The surface this binder covers on peptidyl-prolyl cis-trans isomerase NIMA-interacting 1 runs from a hydrophobic helical stretch near the N-terminus to a patch of loops, strands and short helices rich in arginine, lysine and serine. The binder is a 64-residue miniprotein with two helices joined by a loop.

Target sequence: MIRNFLNFLWNNTSLRFLIINTIIFAMDKVRCAHLLLKHTGSRNPVNRNTGMAVTRTKEEAVSEMKGYLEMLRKSDNLDQEFRRLATAKSECSSARKGGDLGFFDRNTMQKPFTEASFKLEVNEISDLVETDSGVHLIYRIA

Starting binder: DLDLASMSPEQRLTYYAILLLFGIRVALFFYERRRRGEDDDDEMVADFMTQAYKIFREQVRAAL

Structure prediction before any mutation:
Amino acid sequence: MIRNFLNFLWNNTSLRFLIINTIIFAMDKVRCAHLLLKHTGSRNPVNRNTGMAVTRTKEEAVSEMKGYLEMLRKSDNLDQEFRRLATAKSECSSARKGGDLGFFDRNTMQKPFTEASFKLEVNEISDLVETDSGVHLIYRIA
Amino acid sequence: DLDLASMSPEQRLTYYAILLLFGIRVALFFYERRRRGEDDDDEMVADFMTQAYKIFREQVRAAL
């Protein structure tokens, strides 16, 4: 009986789940801002700041974001210009905070977003990142 | 989508433990952000819930 219970404990997913949750809570975090352009294929194709339906295609969103990326790469103050552009153009509710998402770990965002975010150095901007939300630019604050 | 009636008592206990840890993970996510005074970004919340649920599902599948 006790041997079978110990075998159950060693194979018990609760221990594995506890270990994974402990590792998740101890994981490094990054602080990023993002600029999001939605399109008709987005998970929720509504501009959260205007309440209006988004009608642009994915190709149009990519084209527009490439323009913003080029502008930001030429900027003298990337932090200030990214936050200004995110405030003006981002279609997530974080736009009112310059796109600032605060700190998040590797198990918060979708995989493409997470991978791009965690490979950035502080004060670095990503290339275009596509997720179910739409098309992003990501800027690492911390 | 799980049949609790077909589980052994040990399997049900394991399932409920995983469910509790999932609930704690979700509660801590919102608590920490509220404590910092950070408004929740709707796309971030949607992503978090999707990822947390995926981890929950994978843990249950591995256990049972």

Every effect described here comes from comparing how a computer model rates the interfaces it predicts, so neither structures nor outcomes are measured. Each trial mutates the working design, meaning the best one so far, and is judged against it.

## Trial 1: Positions 52 and 58

What does Ala52Asn/Glu58Ser do in the second helix? It is predicted to be highly advantageous. Neither original residue holds a steady contact, whereas Asn52 hydrogen-bonds to the backbone of target Asn107 and Ser58 grazes target Leu18. An amide reaching backbone that alanine cannot bond with is a plausible cause, though the mutations are not tested apart. Both enter the working design.

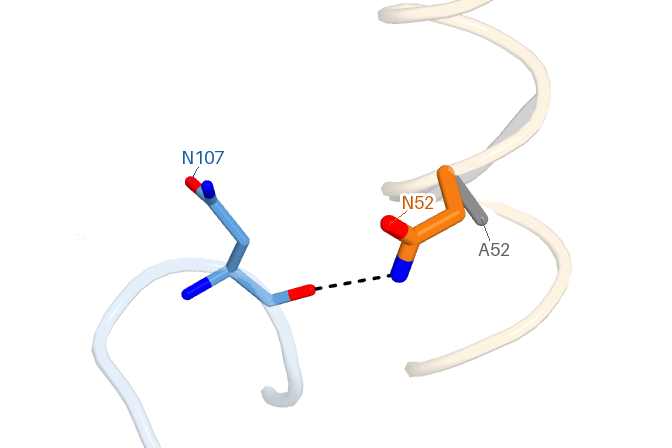
Ala52Asn beside target Asn107, with the old side chain gray, the new one orange and the target's residues blue. Each close-up shows one of several predicted models, with close polar atoms joined by dashes; the text goes by what most predictions agree on, which may be fewer bonds.

## Trial 2: Positions 17 and 38

How does Ala17Leu/Glu38Arg fare? The pair is predicted to be tolerated, with no real gain. Leu17 rests against target Phe5, as alanine does. In the loop, Arg38 replaces glancing contacts with packing and a salt bridge to target Asp100, but nears the positive target Arg31 and Lys97. Attraction and repulsion may cancel. The working design is unchanged.

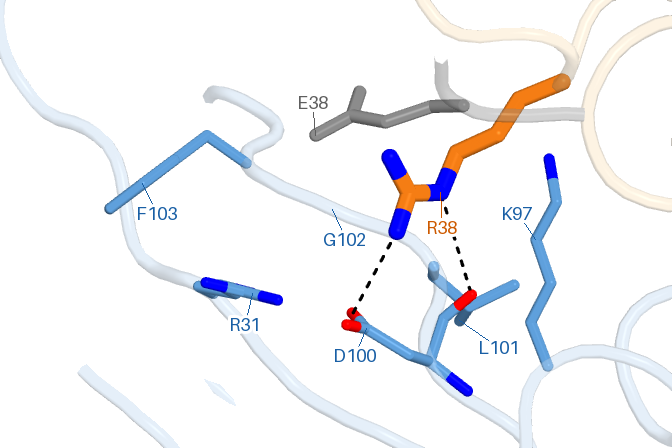
Glu38Arg among target Arg31, Lys97 and Asp100.

## Trial 3: Positions 33, 47 and 59

What follows from Arg33Tyr/Asp47His/Gln59Met? A much weaker binder is expected. In the working design, Arg33 bonds to the backbone of target Leu101 and Phe103, Asp47 pairs with target Arg43 and bonds to target Gln110, and Gln59 lies against target Leu15 and Ile19. The variant cannot be placed reliably, so lost polar contacts are only a likely explanation.

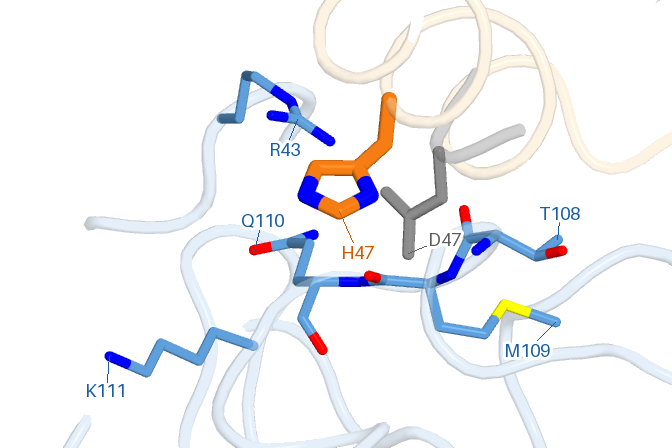
Asp47His near target Arg43, Met109 and Gln110.

## Trial 4: Two aromatic rings

What happens with Thr14Phe/Ala46Trp? The change is predicted to be very damaging. Phe14 keeps threonine's contact with target Phe8 and trades target Phe5 for Leu9, while Trp46 leans on target Arg43, which alanine only brushes. Meanwhile, the binder's loop loses contacts with target Ser94 and Arg96, suggesting that the added bulk disturbs the fit elsewhere.

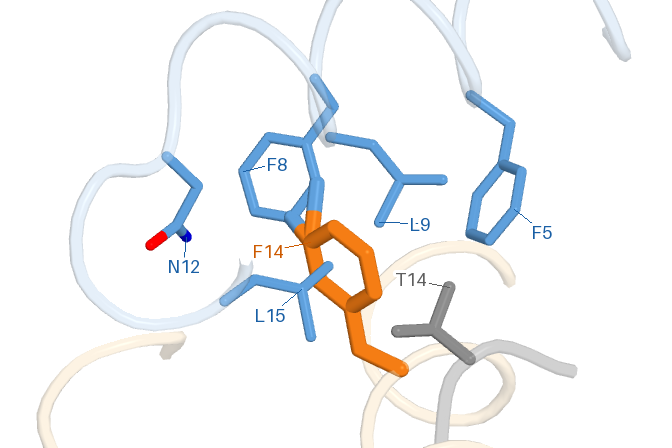
Thr14Phe among target Phe5, Phe8 and Leu9.

## Trial 5: Positions 41 and 43

How does the design respond to Asp41Thr/Glu43Pro? It is expected to become a far weaker binder. Binder Asp41 hydrogen-bonds to target Ser94, and binder Glu43 forms salt bridges with target Lys38 and Arg43. No dependable arrangement emerges for the variant. Both negative charges are gone, and proline may also reshape the start of the second helix.

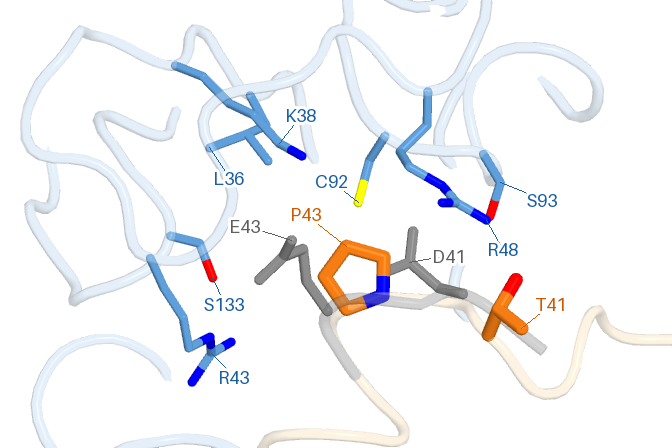
Asp41Thr/Glu43Pro laid onto the earlier design's pose, near target Lys38, Arg43 and Cys92.

## Trial 6: Positions 48 and 55

What is the effect of Phe48Gln/Ile55Tyr? It is predicted to be severely damaging. Binder Phe48 sits against target Thr108, with their backbones hydrogen-bonded, and binder Ile55 covers target Asn107. The new contacts are uncertain, but more polar side chains of different shape may seat the helix poorly on this target loop.

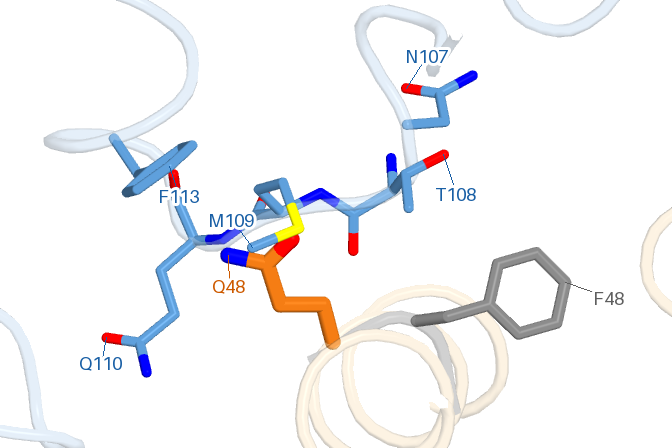
Phe48Gln superimposed on the earlier design's pose, beside target Asn107, Thr108 and Met109.

## Trial 7: Positions 41 and 63

Where does Asp41Phe/Ala63Val lead? The expected result is a much weaker binder. Binder Asp41 nestles among target Cys92, Ser94 and Leu101, while binder Ala63 touches target Phe8. The variant's placement is unresolved. A phenyl ring may be too large for the loop site, although valine could share the blame.

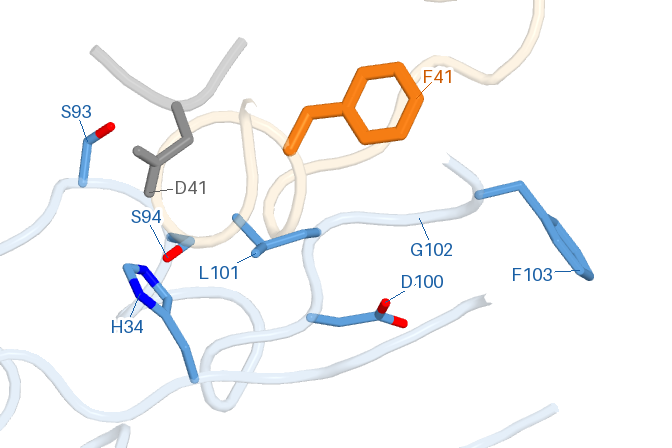
Asp41Phe overlaid on the earlier design's pose, near target Ser94 and Leu101.

## Trial 8: Positions 13, 43 and 52

What comes of Leu13Gln/Glu43Asp/Asn52Gln? Together they are predicted to be very damaging, leaving no trustworthy model of the complex. Binder Leu13 has no steady contact to lose. The other mutations preserve chemistry but alter length, so Asp43 may fall short of target Lys38 and Arg43, and Gln52 may overshoot the backbone of target Asn107.

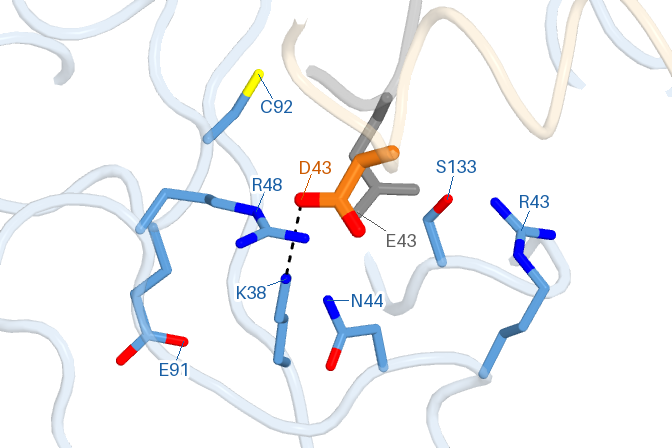
Glu43Asp with target Lys38, Arg43 and Ser133.

## Trial 9: Three acidic residues

How does Glu10Gln/Asp42Leu/Glu43Asp compare? This variant is expected to be a far weaker binder, and its position on the target is unclear. Binder Glu10 only skims target Asn4, but binder Asp42 pairs with target Arg48 and bonds to target Ser93. Leucine's side chain can do neither, and shortening binder Glu43 may add to the cost.

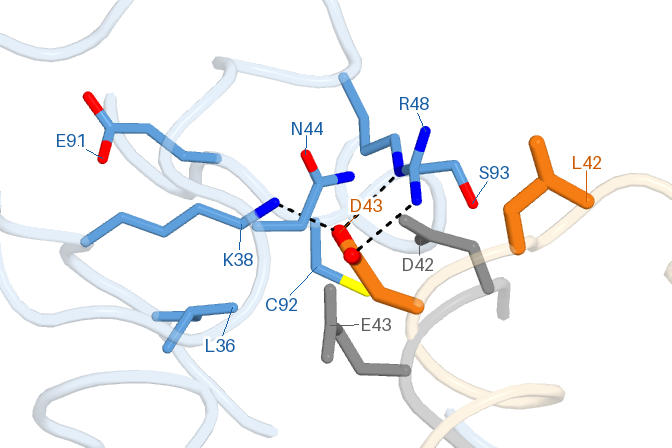
Asp42Leu/Glu43Asp near target Lys38, Arg48 and Ser93.

## Trial 10: Positions 14 and 42

What does Thr14Lys/Asp42Gln bring? The pair is predicted to be strongly damaging. Lys14 leaves threonine's partners, target Phe5 and Phe8, for target Asn12. Gln42 still hydrogen-bonds to target Arg48 but gives up the salt bridge and the bonds to target Ser93. Adding charge beside aromatic rings and removing it beside arginine could both contribute.

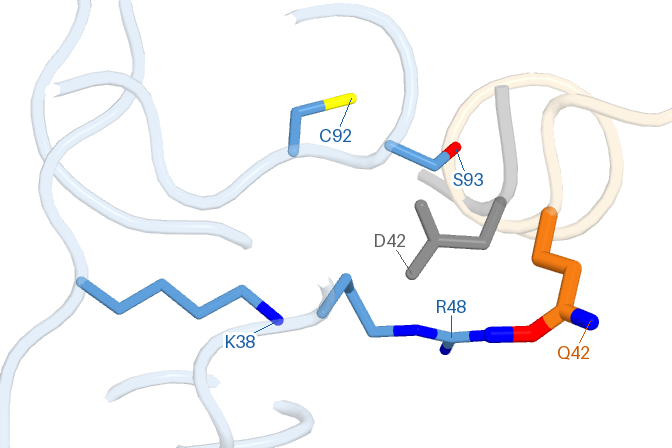
Asp42Gln beside target Arg48 and Ser93.

## Trial 11: Positions 23, 46 and 59

How does Gly23Phe/Ala46Asp/Gln59Glu turn out? A much weaker binder is predicted. Binder position 23 has no steady contact either way. Asp46 gains a salt bridge to target Arg48, but Glu59 loses hold of target Leu15 and Ile19, perhaps because charge suits that hydrophobic patch poorly. The binder shifts, and its Arg25 no longer pairs with target Asp105.

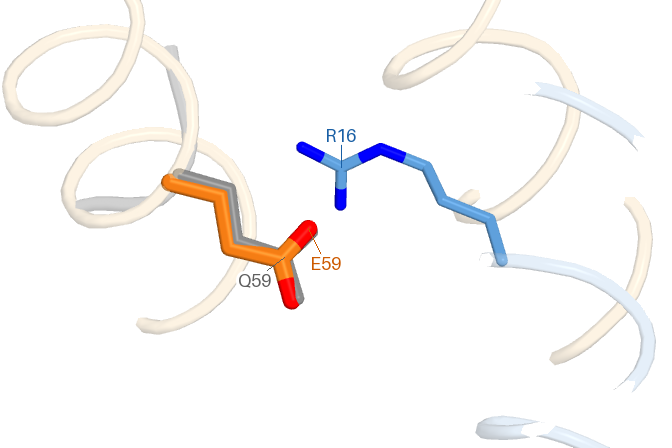
Gln59Glu with target Arg16, the old binder laid onto the new pose.

## Trial 12: Positions 33, 38 and 41

What results from Arg33Gln/Glu38Met/Asp41Asn? The combination is predicted to be advantageous. Met38 settles against target Lys97 and Leu101, where glutamate makes only light contact with the target. Gln33 drops arginine's backbone bonds, and Asn41 loses those to target Ser94. Elsewhere, binder Arg36 now bonds to the backbone of target Phe103, and binder Asp40 engages target Arg48 and Arg96. Methionine's flexible, nonpolar chain and the rearranged loop contacts may outweigh the losses. All three mutations join the working design.

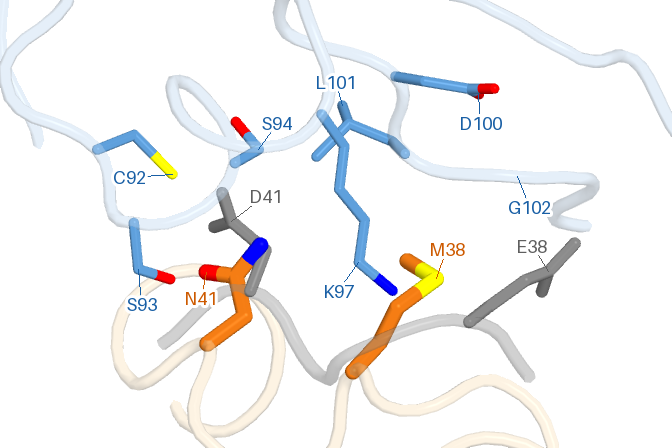
Glu38Met/Asp41Asn among target Ser94, Lys97 and Leu101.

## Trial 13: Positions 13, 42 and 43

What does Leu13Arg/Asp42Glu/Glu43Arg do? It is predicted to be severely damaging. Binder Leu13 now touches target Phe5, while the two acids pair with target Arg48, Lys38 and Arg43. The variant finds no convincing placement. Reversing the charge at binder position 43 plausibly repels this basic cluster, though the other mutations may also matter.

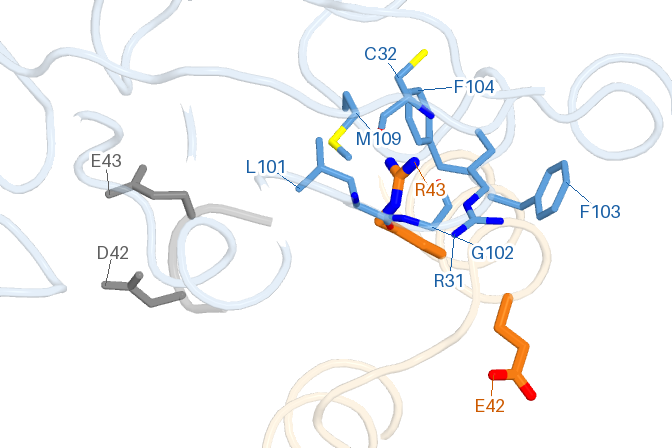
Asp42Glu/Glu43Arg laid onto the earlier design's pose, with target Arg31, Leu101 and Phe103.

## Trial 14: Positions 29 and 46

How much does Phe29Tyr/Ala46Gly matter? A great deal: the variant is expected to be a far weaker binder and cannot be positioned with confidence. Binder Phe29 and Ala46 merely brush target Thr108 and Arg43, respectively, so the contacts do not explain this. Glycine may destabilize the second helix.

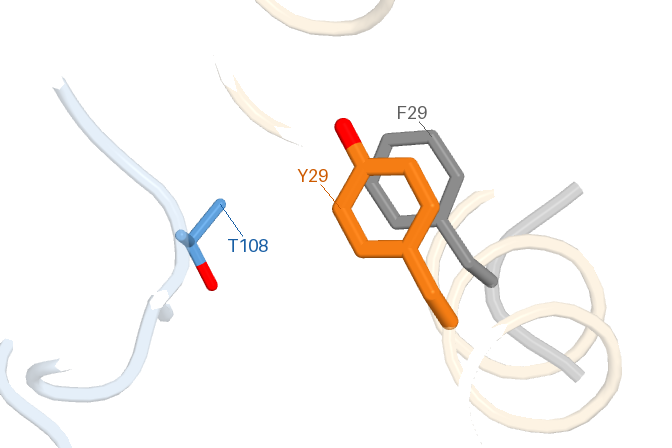
Phe29Tyr next to target Thr108.

## Trial 15: Positions 36, 46 and 47

What happens under Arg36Gln/Ala46Tyr/Asp47Leu? The set is predicted to be damaging. Gln36 preserves the bond to the backbone of target Phe103, and Tyr46 adds packing against target Arg43 and Asp132. Leu47 still touches target Met109 and Gln110 but lacks aspartate's salt bridge and hydrogen bonds. The extra packing apparently fails to compensate.

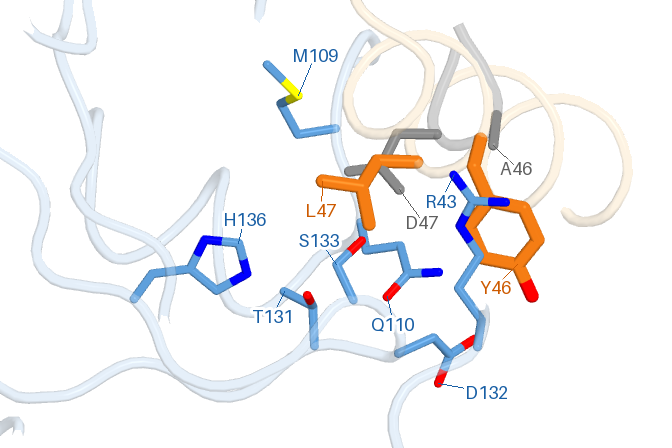
Ala46Tyr/Asp47Leu near target Arg43, Gln110 and Asp132.

## Trial 16: Positions 13 and 47

How does Leu13Gln/Asp47Asn perform? It is expected to give a much weaker binder. Gln13 contacts target Phe8 in place of Phe5. Asn47 hydrogen-bonds to target Arg43 and Gln110, but being neutral it forms no salt bridge. Every variant lacking Asp47 fares worse, which suggests its charge matters, although none changes it alone.

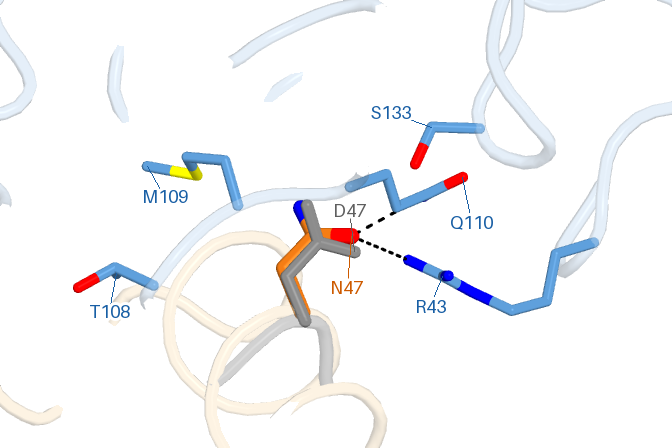
Asp47Asn beside target Arg43, Met109 and Gln110.

## What the predictions favor

The best design comes from trial 12 and carries Arg33Gln/Glu38Met/Asp41Asn/Ala52Asn/Glu58Ser. Its interface is modelled with confidence, and it is expected to be a much stronger binder than the starting design.

Final binder: DLDLASMSPEQRLTYYAILLLFGIRVALFFYEQRRRGMDDNDEMVADFMTQNYKIFRSQVRAAL

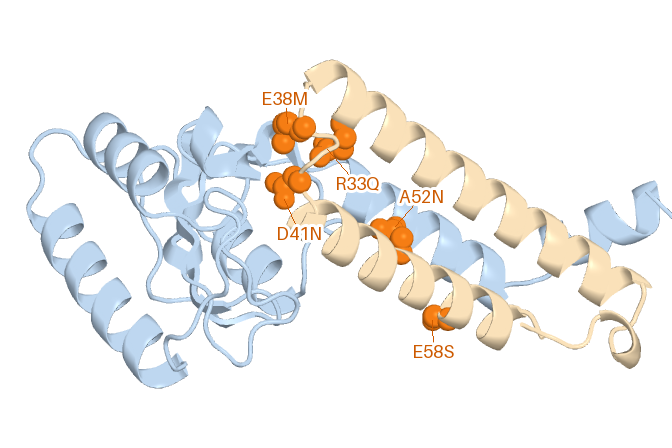
The final complex, with the target pale blue, the binder pale orange and side chains that differ from the start as orange spheres.

The predictions favor an acidic second helix, with binder Asp42, Glu43 and Asp47 facing target Arg48, Lys38 and Arg43. Farther along, they favor hydrophobic Phe48 and Ile55 around a short amide, Asn52, against the target's Asn107 and Thr108. Binder Leu13, Thr14, Ile18, Leu21 and Gln59 offer uncharged surfaces to the target's hydrophobic N-terminal region, and binder Arg25 pairs with target Asp105. The favored binder loop combines nonpolar Met38, acidic Asp40 and a compact asparagine at 41.

Because mutations always come in groups, advice on single positions is inference. The predictions argue against neutralizing, reversing or resizing the three helix acids, putting charge against the hydrophobic region, adding a ring at binder position 41, or exchanging binder Ala46 for glycine, aspartate or an aromatic residue.